Substitutions in a nanobody against a colicin D immunity protein domain

The target was the colicin D immunity protein domain-containing protein of Virgibacillus pantothenticus.

Target sequence: MGERKKLLNLVKSYLEKKINTETFANHFTIFFSQEINYDVLNEKEYLLFCELEDIASRFSPFEEDFLEYPYYSREEDVFKKAKEVYDNIN

Starting nanobody, numbered sequentially along the chain: QVQLVESGGGLVQAGGSLRLSCAASGSISNIILMGWYRQAPGKQRELVAAILRGRNTFYADSVKGRFTISRDNAKNTVYLQMNSLKPGDTAVYYCNLIGFDDGTRGGYWGQGTQVTVSS

Co-folded model of the target and the binder:
Amino acid sequence: MGERKKLLNLVKSYLEKKINTETFANHFTIFFSQEINYDVLNEKEYLLFCELEDIASRFSPFEEDFLEYPYYSREEDVFKKAKEVYDNIN
Amino acid sequence: QVQLVESGGGLVQAGGSLRLSCAASGSISNIILMGWYRQAPGKQRELVAAILRGRNTFYADSVKGRFTISRDNAKNTVYLQMNSLKPGDTAVYYCNLIGFDDGTRGGYWGQGTQVTVSS
Repeated sequence: MGERKKLLNLVKSYLEKKINTETFANHFTIFFSQEINYDVLNEKEYLLFCELEDIASRFSPFEEDFLEYPYYSREEDVFKKAKEVYDNIN
Repeated sequence: QVQLVESGGGLVQAGGSLRLSCAASGSISNIILMGWYRQAPGKQRELVAAILRGRNTFYADSVKGRFTISRDNAKNTVYLQMNSLKPGDTAVYYCNLIGFDDGTRGGYWGQGTQVTVSS
């Protein structure tokens, strides 16, 4: 399975609720930042995944964080961005 | 221009503890992830622990429950508390940061710090 397809399958699994937001945020951010050769993506795809990386990496499961860090991502922020990115690439 | 300086490595007996530190310097903005990799002789570099900007953490199965990653955002510093150390934890530990330098996304690596666990 190619790296691009692995990345898309991870996003799809999250949108299908097969993995939770915390797991997705970790696995997506780590895979995209550390494990993928960006040459497998065109520029549009790369930029869209960078947008998802930004939102996912800021995810916090702790409600108190948003009082001090309102720019952190909630579960709904991650899901909305993931759906947007998937729909624009797939 | 972004530099990572690791410290805290050394020689320790099995069952002991070490605390690694990694300080990021330079013009770094929006940090995506800070983490620790390790590489033992003859093995590939492996991810040990990572902390994302929003406090989400990841641990390799081999270190869960023994290692704790934490971060001081004011100092752009990440720590790895390593407890119950085993000879199999012997490796060079590398700090890694993904973030933005003057609006440009980049990945940065430290020079590494040796951890040696004697039996």

All structures and changes in binding were predictions, not measurements.

The first mutant, N56R/F58L/R105H, was expected to reduce affinity greatly. In the starting nanobody, Asn56 of CDR2 hydrogen-bonded to target Asn26 and the Glu22 backbone, Phe58 rested on target Ile30, and Arg105 of CDR3 engaged target Tyr38 and Glu53. The mutant could not be placed reliably, leaving the cause uncertain. The start remained the working design.

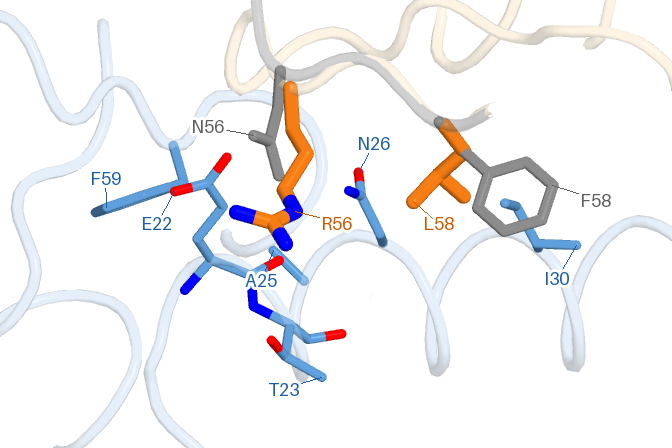
N56R and F58L overlaid on the earlier pose near target Glu22, Asn26 and Ile30, with old side chains gray, new ones orange and target residues blue. These views use one predicted model apiece and draw its polar contacts as dashes; the text counts only contacts that most of the models share.

With I32V, L52F and F100Y, predicted binding was sharply reduced. Leu52 in CDR2 had lain against target Thr29 and Ser57, whereas phenylalanine met Asn26, Thr29 and Ile30. Binder Asn56 lost its bond to target Glu22, so the larger ring may have displaced the loop.

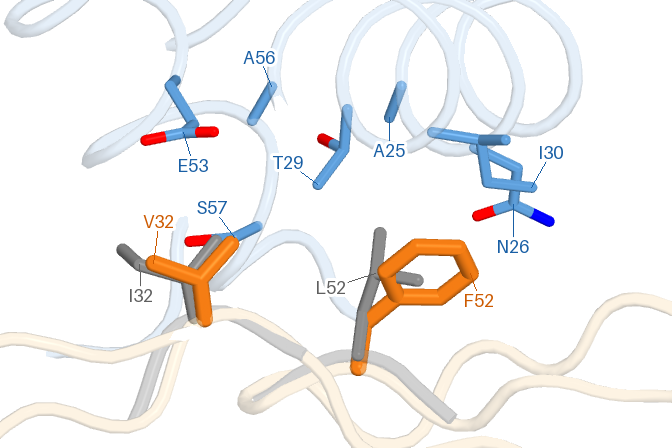
L52F and I32V near target Thr29, Glu53 and Ser57.

Combining L52Y, R55T and N56F also greatly reduced predicted binding. No dependable pose emerged, but adding two aromatic rings to CDR2 while removing the Arg55 salt bridge to target Asp65 plausibly spoiled both shape and charge pairing.

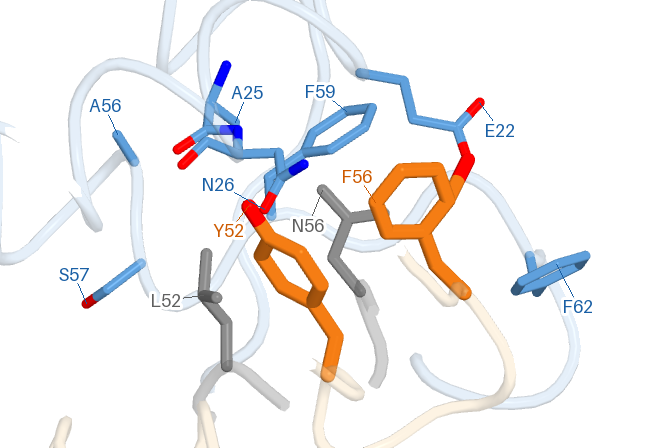
L52Y and N56F near target Glu22, Asn26 and Ser57.

L52I, R55A and N96F were expected to reduce affinity. Ile52 preserved leucine's contacts, but Ala55 could not pair with target Asp65. In CDR3, Phe96 traded a hydrogen bond to target Gln34 for packing, and framework Tyr37 lost its bond to the same residue, perhaps leaving that amide unsatisfied.

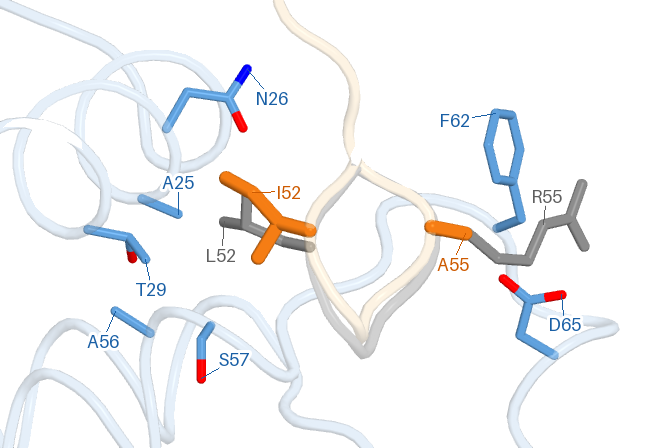
L52I and R55A near target Thr29, Ser57 and Asp65.

The CDR3 substitutions I98V, F100Y and G107E improved predicted binding and entered the working design. Val98 still leaned on target Ser33. Tyr100 now grazed target Cys50 and Glu53, Glu107 brushed target Ser33, and binder Ile32 gained packing against target Asp54. These modest additions, offset by contacts lost at binder Asn56, did not clearly explain the gain.

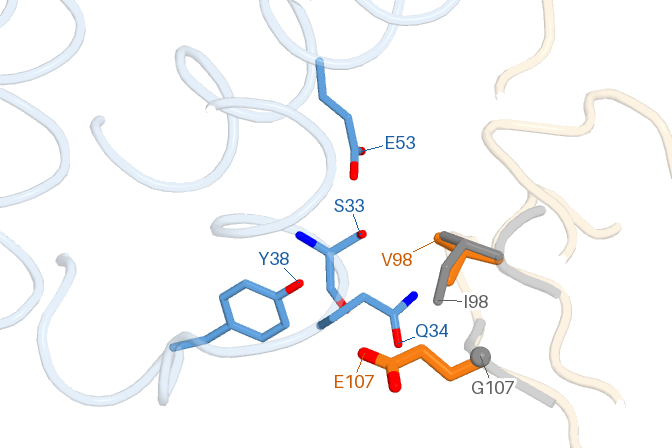
I98V and G107E near target Ser33, Gln34 and Tyr38.

Against this new working design, N56L, N96R and E107K reduced predicted binding. Leu56 exchanged a hydrogen bond to the target's Glu22 backbone for broad packing extending to Phe59 and Pro61, while Arg96 lost the bond to target Gln34. Lys107 bonded to the target's Ser33 backbone, but the new contacts apparently did not compensate.

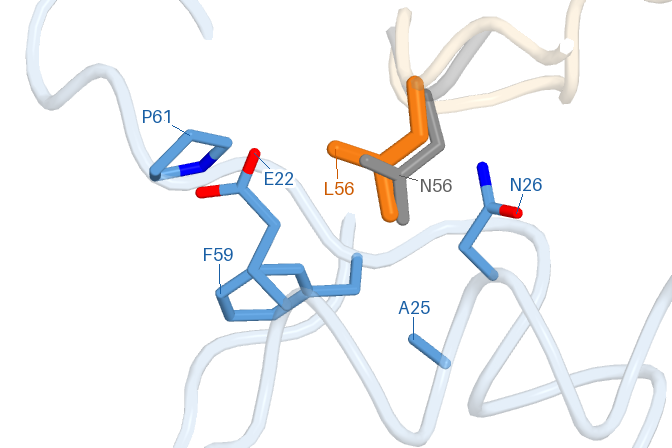
N56L near target Glu22, Asn26, Phe59 and Pro61.

A large reduction in predicted binding followed G54I, N96T and V98Q. Gly54 in CDR2 had bonded backbone to backbone with target Ser57; isoleucine instead pressed against target Phe59. Glycine permits backbone angles that branched residues resist, which this turn may have needed. Gln98 took over hydrogen bonding to target Gln34 from binder position 96.

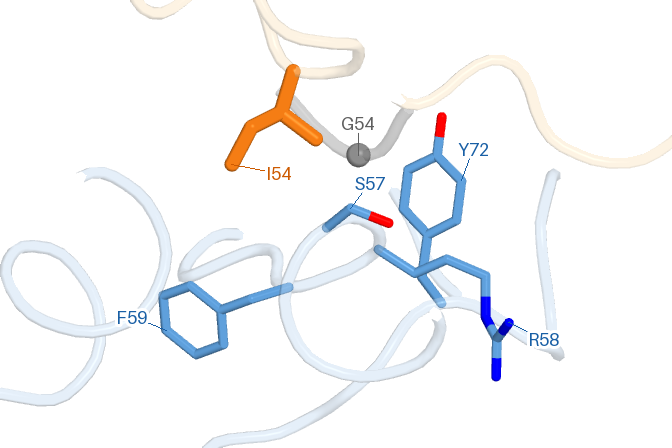
G54I near target Ser57, Arg58 and Phe59.

The mutant with L33I, L52T and F58I was expected to reduce affinity substantially. Thr52 bonded to the target's Ser57 backbone but left Thr29, and binder Arg53 lost its backbone bond to target Tyr72. Ile33 and Ile58 both met target Ile30. Losing leucine's nonpolar bulk at position 52 was one plausible cause.

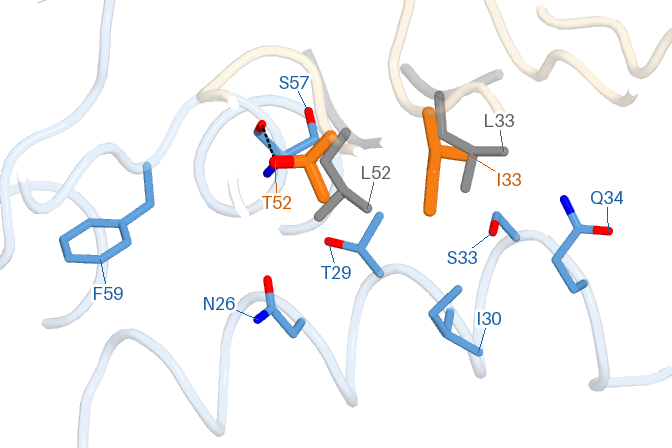
L52T and L33I near target Thr29, Ile30 and Ser57.

For L33E, R53L and T57V, predicted binding was greatly reduced. Glu33 in CDR1 hydrogen-bonded to target Ser33 and Gln34, which leucine had only skimmed, but brought negative charge near target Glu53. Leu53 in CDR2 lost arginine's salt bridge to target Asp54 and its backbone bonds to Ser57 and Tyr72. Repulsion and lost anchoring could both have contributed.

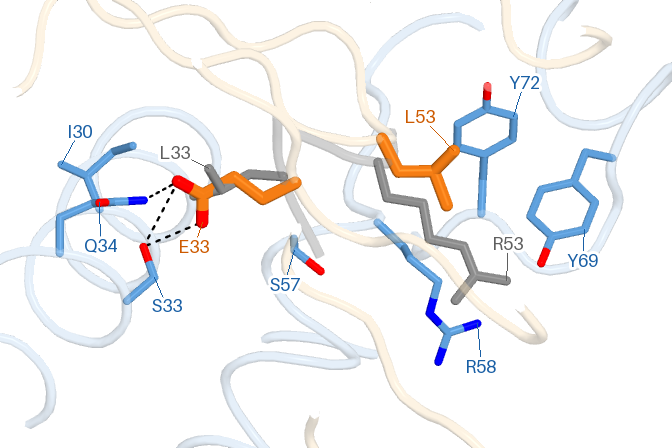
R53L and L33E near target Ser33, Gln34, Arg58 and Tyr72.

G54S, Y100D and R105P together reduced predicted binding severely, with no trustworthy pose. Proline removed the charge that had paired with target Glu53, and aspartate put an acid near that same residue's former position at the interface. Serine may also have strained the CDR2 turn.

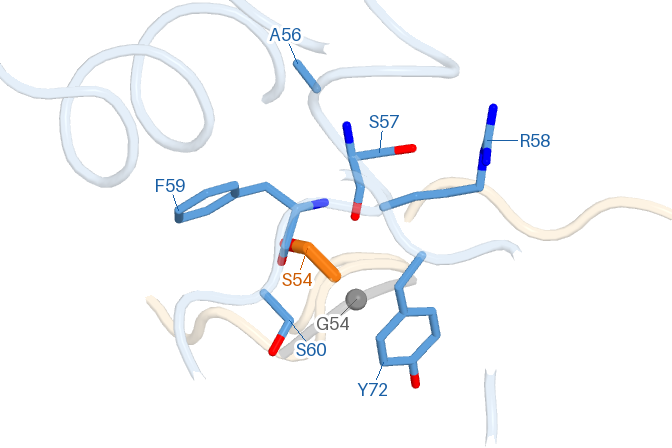
G54S overlaid on the earlier pose near target Ser57 and Phe59.

L33D, L52F and R55G were expected to reduce affinity by a wide margin. The complex was too uncertain to yield contacts, although glycine necessarily gave up the Arg55 side chain that had reached target Phe62 and Asp65.

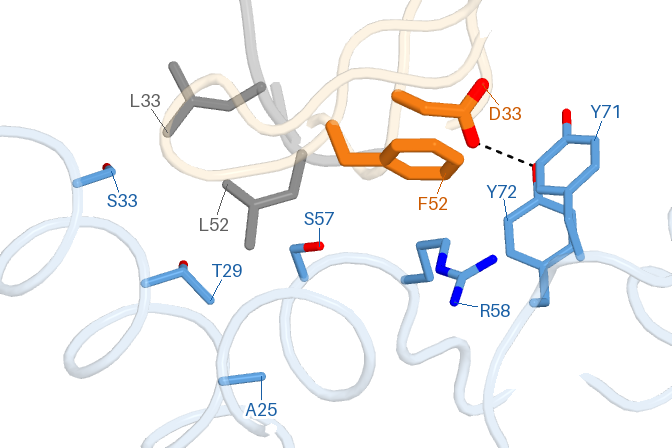
L52F and L33D with target Thr29, Ser33 and Ser57.

Introducing N30D, L33Q and R53L strongly reduced predicted binding. Asp30 in CDR1 swapped a hydrogen bond to target Asp54 for a salt bridge to target Arg58, and Gln33 bonded to target Ser33. Leu53 kept the backbone bond to target Ser57 but lost the links to Asp54 and Tyr72, which may have outweighed those gains.

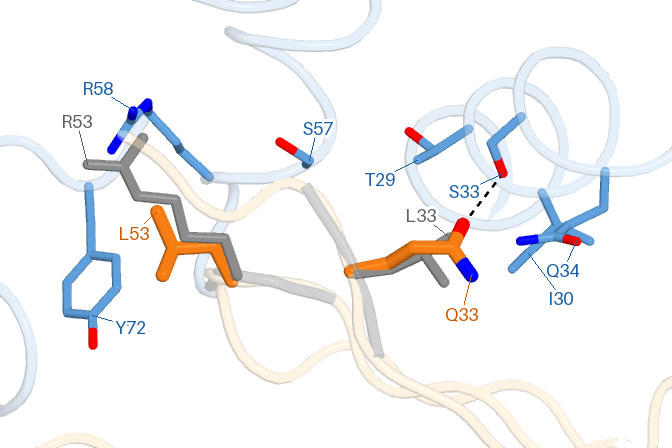
R53L and L33Q near target Ser33, Ser57 and Arg58.

N30S, T104P and G106D were expected to enhance affinity, and this mutant became the working design. None of the new residues touched the target steadily, and Ser30 gave up the bond to target Asp54. However, binder Arg55 gained a backbone bond to target Phe59 and packing against Ser60 and Pro61. An indirect effect on loop shape, perhaps from proline stiffening CDR3, was possible, but no single substitution could be credited.

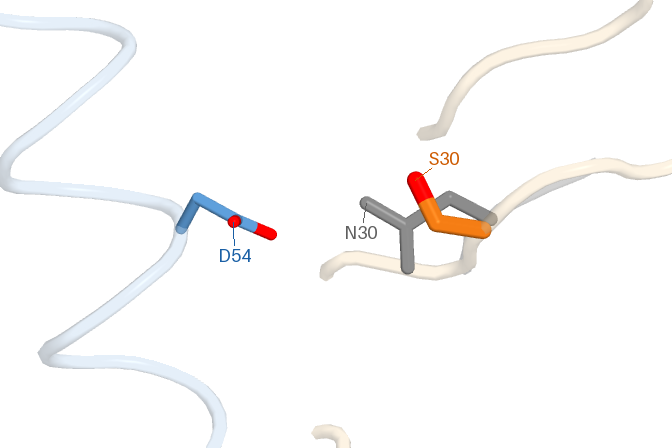
N30S beside target Asp54.

On that background, I32L, L52V and N56R greatly reduced predicted binding. Val52 retained leucine's partners, but Arg56 left target Glu22 for the backbone of Ala56, Ser57 and Phe59. Binder Arg53 and Gly54 both lost their backbone pairing with target Ser57, suggesting that the long arginine competed with its own loop.

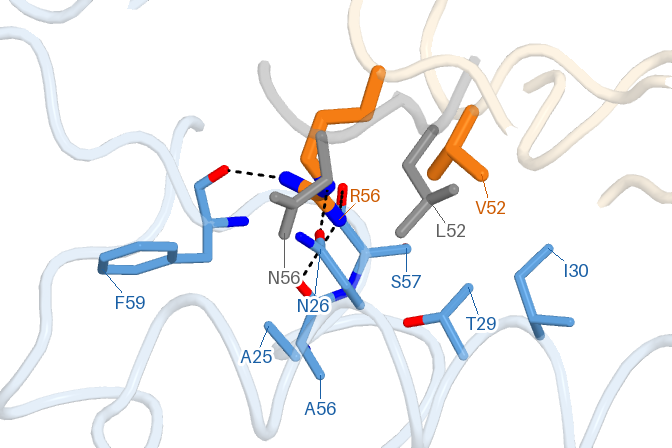
N56R and L52V near target Asn26, Ser57 and Phe59.

Predicted binding was essentially unchanged by L33I, N56T and Y100N, so they were not carried forward. Ile33 settled against target Thr29, Ile30 and Gln34, Thr56 hydrogen-bonded to target Asn26, and Asn100 lost only a glancing contact. Keeping position 33 nonpolar and position 56 small and polar seemed tolerable.

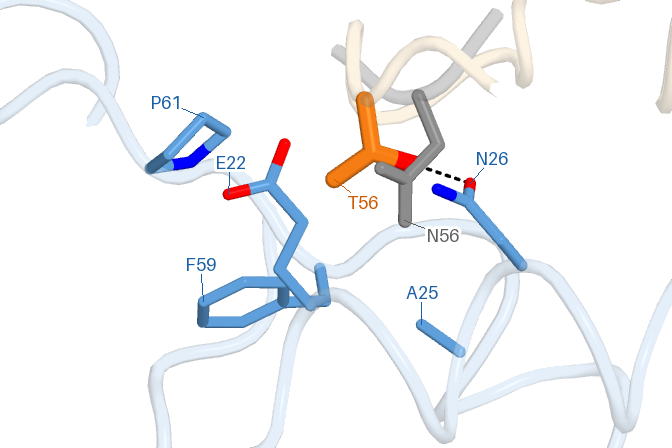
N56T near target Glu22, Asn26 and Pro61.

I32V, R55S and N96D were expected to reduce affinity steeply. The modelled nanobody shifted: Ser55 lay near target Ser33 and Glu53, away from arginine's partners around Phe62 and Asp65, while Val32 left target Glu53 and Asp54. Removing Arg55 may have freed the binder to reorient.

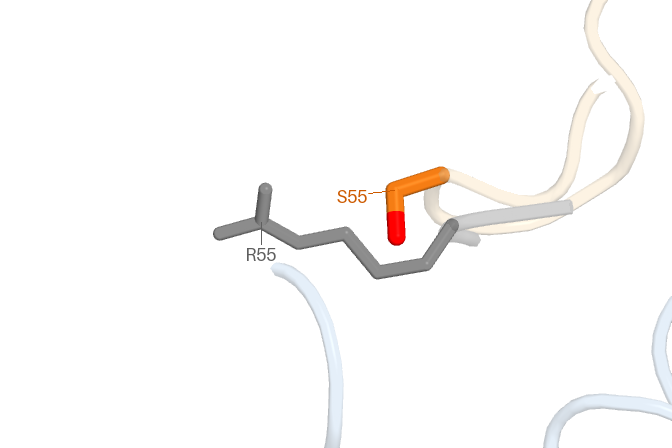
R55S, with the old binder overlaid on the new pose and no target residue close enough to draw.

With S30T, R53S and R55N, predicted binding was reduced. Thr30 stayed clear of the target, and Ser53 held target Ser57 and Arg58 but lost Tyr72. Asn55 replaced the salt bridge to target Asp65 with a hydrogen bond and lost the contacts with Phe59, Ser60 and Pro61. The shorter, neutral residues apparently reproduced only part of the arginines' role.

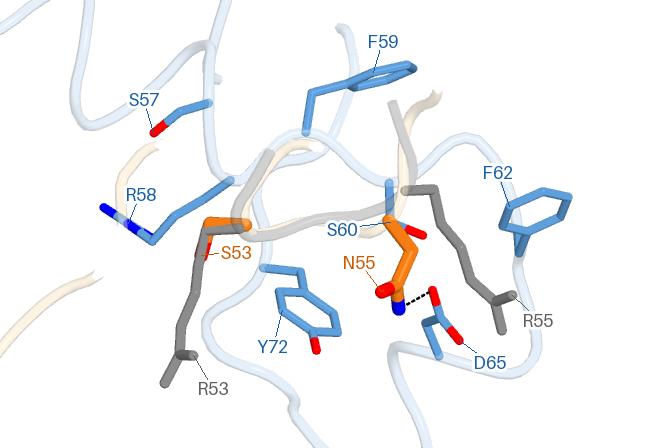
R55N and R53S near target Ser57, Arg58, Phe62 and Asp65.

The best design overall carried N30S, I98V, F100Y, T104P, G106D and G107E, and its predicted binding was greatly improved over the start.

Final sequence: QVQLVESGGGLVQAGGSLRLSCAASGSISSIILMGWYRQAPGKQRELVAAILRGRNTFYADSVKGRFTISRDNAKNTVYLQMNSLKPGDTAVYYCNLVGYDDGPRDEYWGQGTQVTVSS

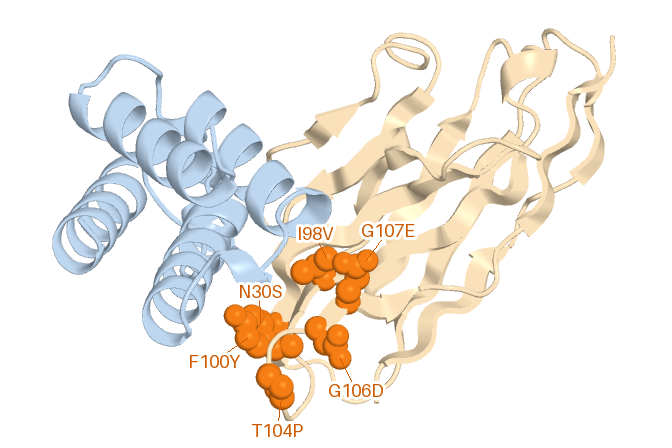
The final complex, with the target pale blue, the binder pale orange and side chains differing from the start as orange spheres.

Because substitutions always came in groups, preferences at single positions remained inferences. The predictions favored keeping CDR2 as the core of the interface: Leu52 for aliphatic packing on target Thr29 and Ser57, Arg53 and Gly54 for backbone pairing with target Ser57, Arg55 for a long, positive side chain reaching target Asp65, and a small polar residue at 56 beside target Asn26. Around that core, they favored nonpolar Ile32 against target Glu53 and Asp54, aromatic Phe58 on target Ile30, Tyr37 and Asn96 near target Gln34, and Arg105 pairing with target Glu53.

Predicted gains came from the margins of the interface, mostly in CDR3. The predictions argued against aromatic or smaller residues at binder position 52, any side chain at 54, bulky residues at 56, acidic or polar residues at 33, and removing the arginines at 53, 55 or 105.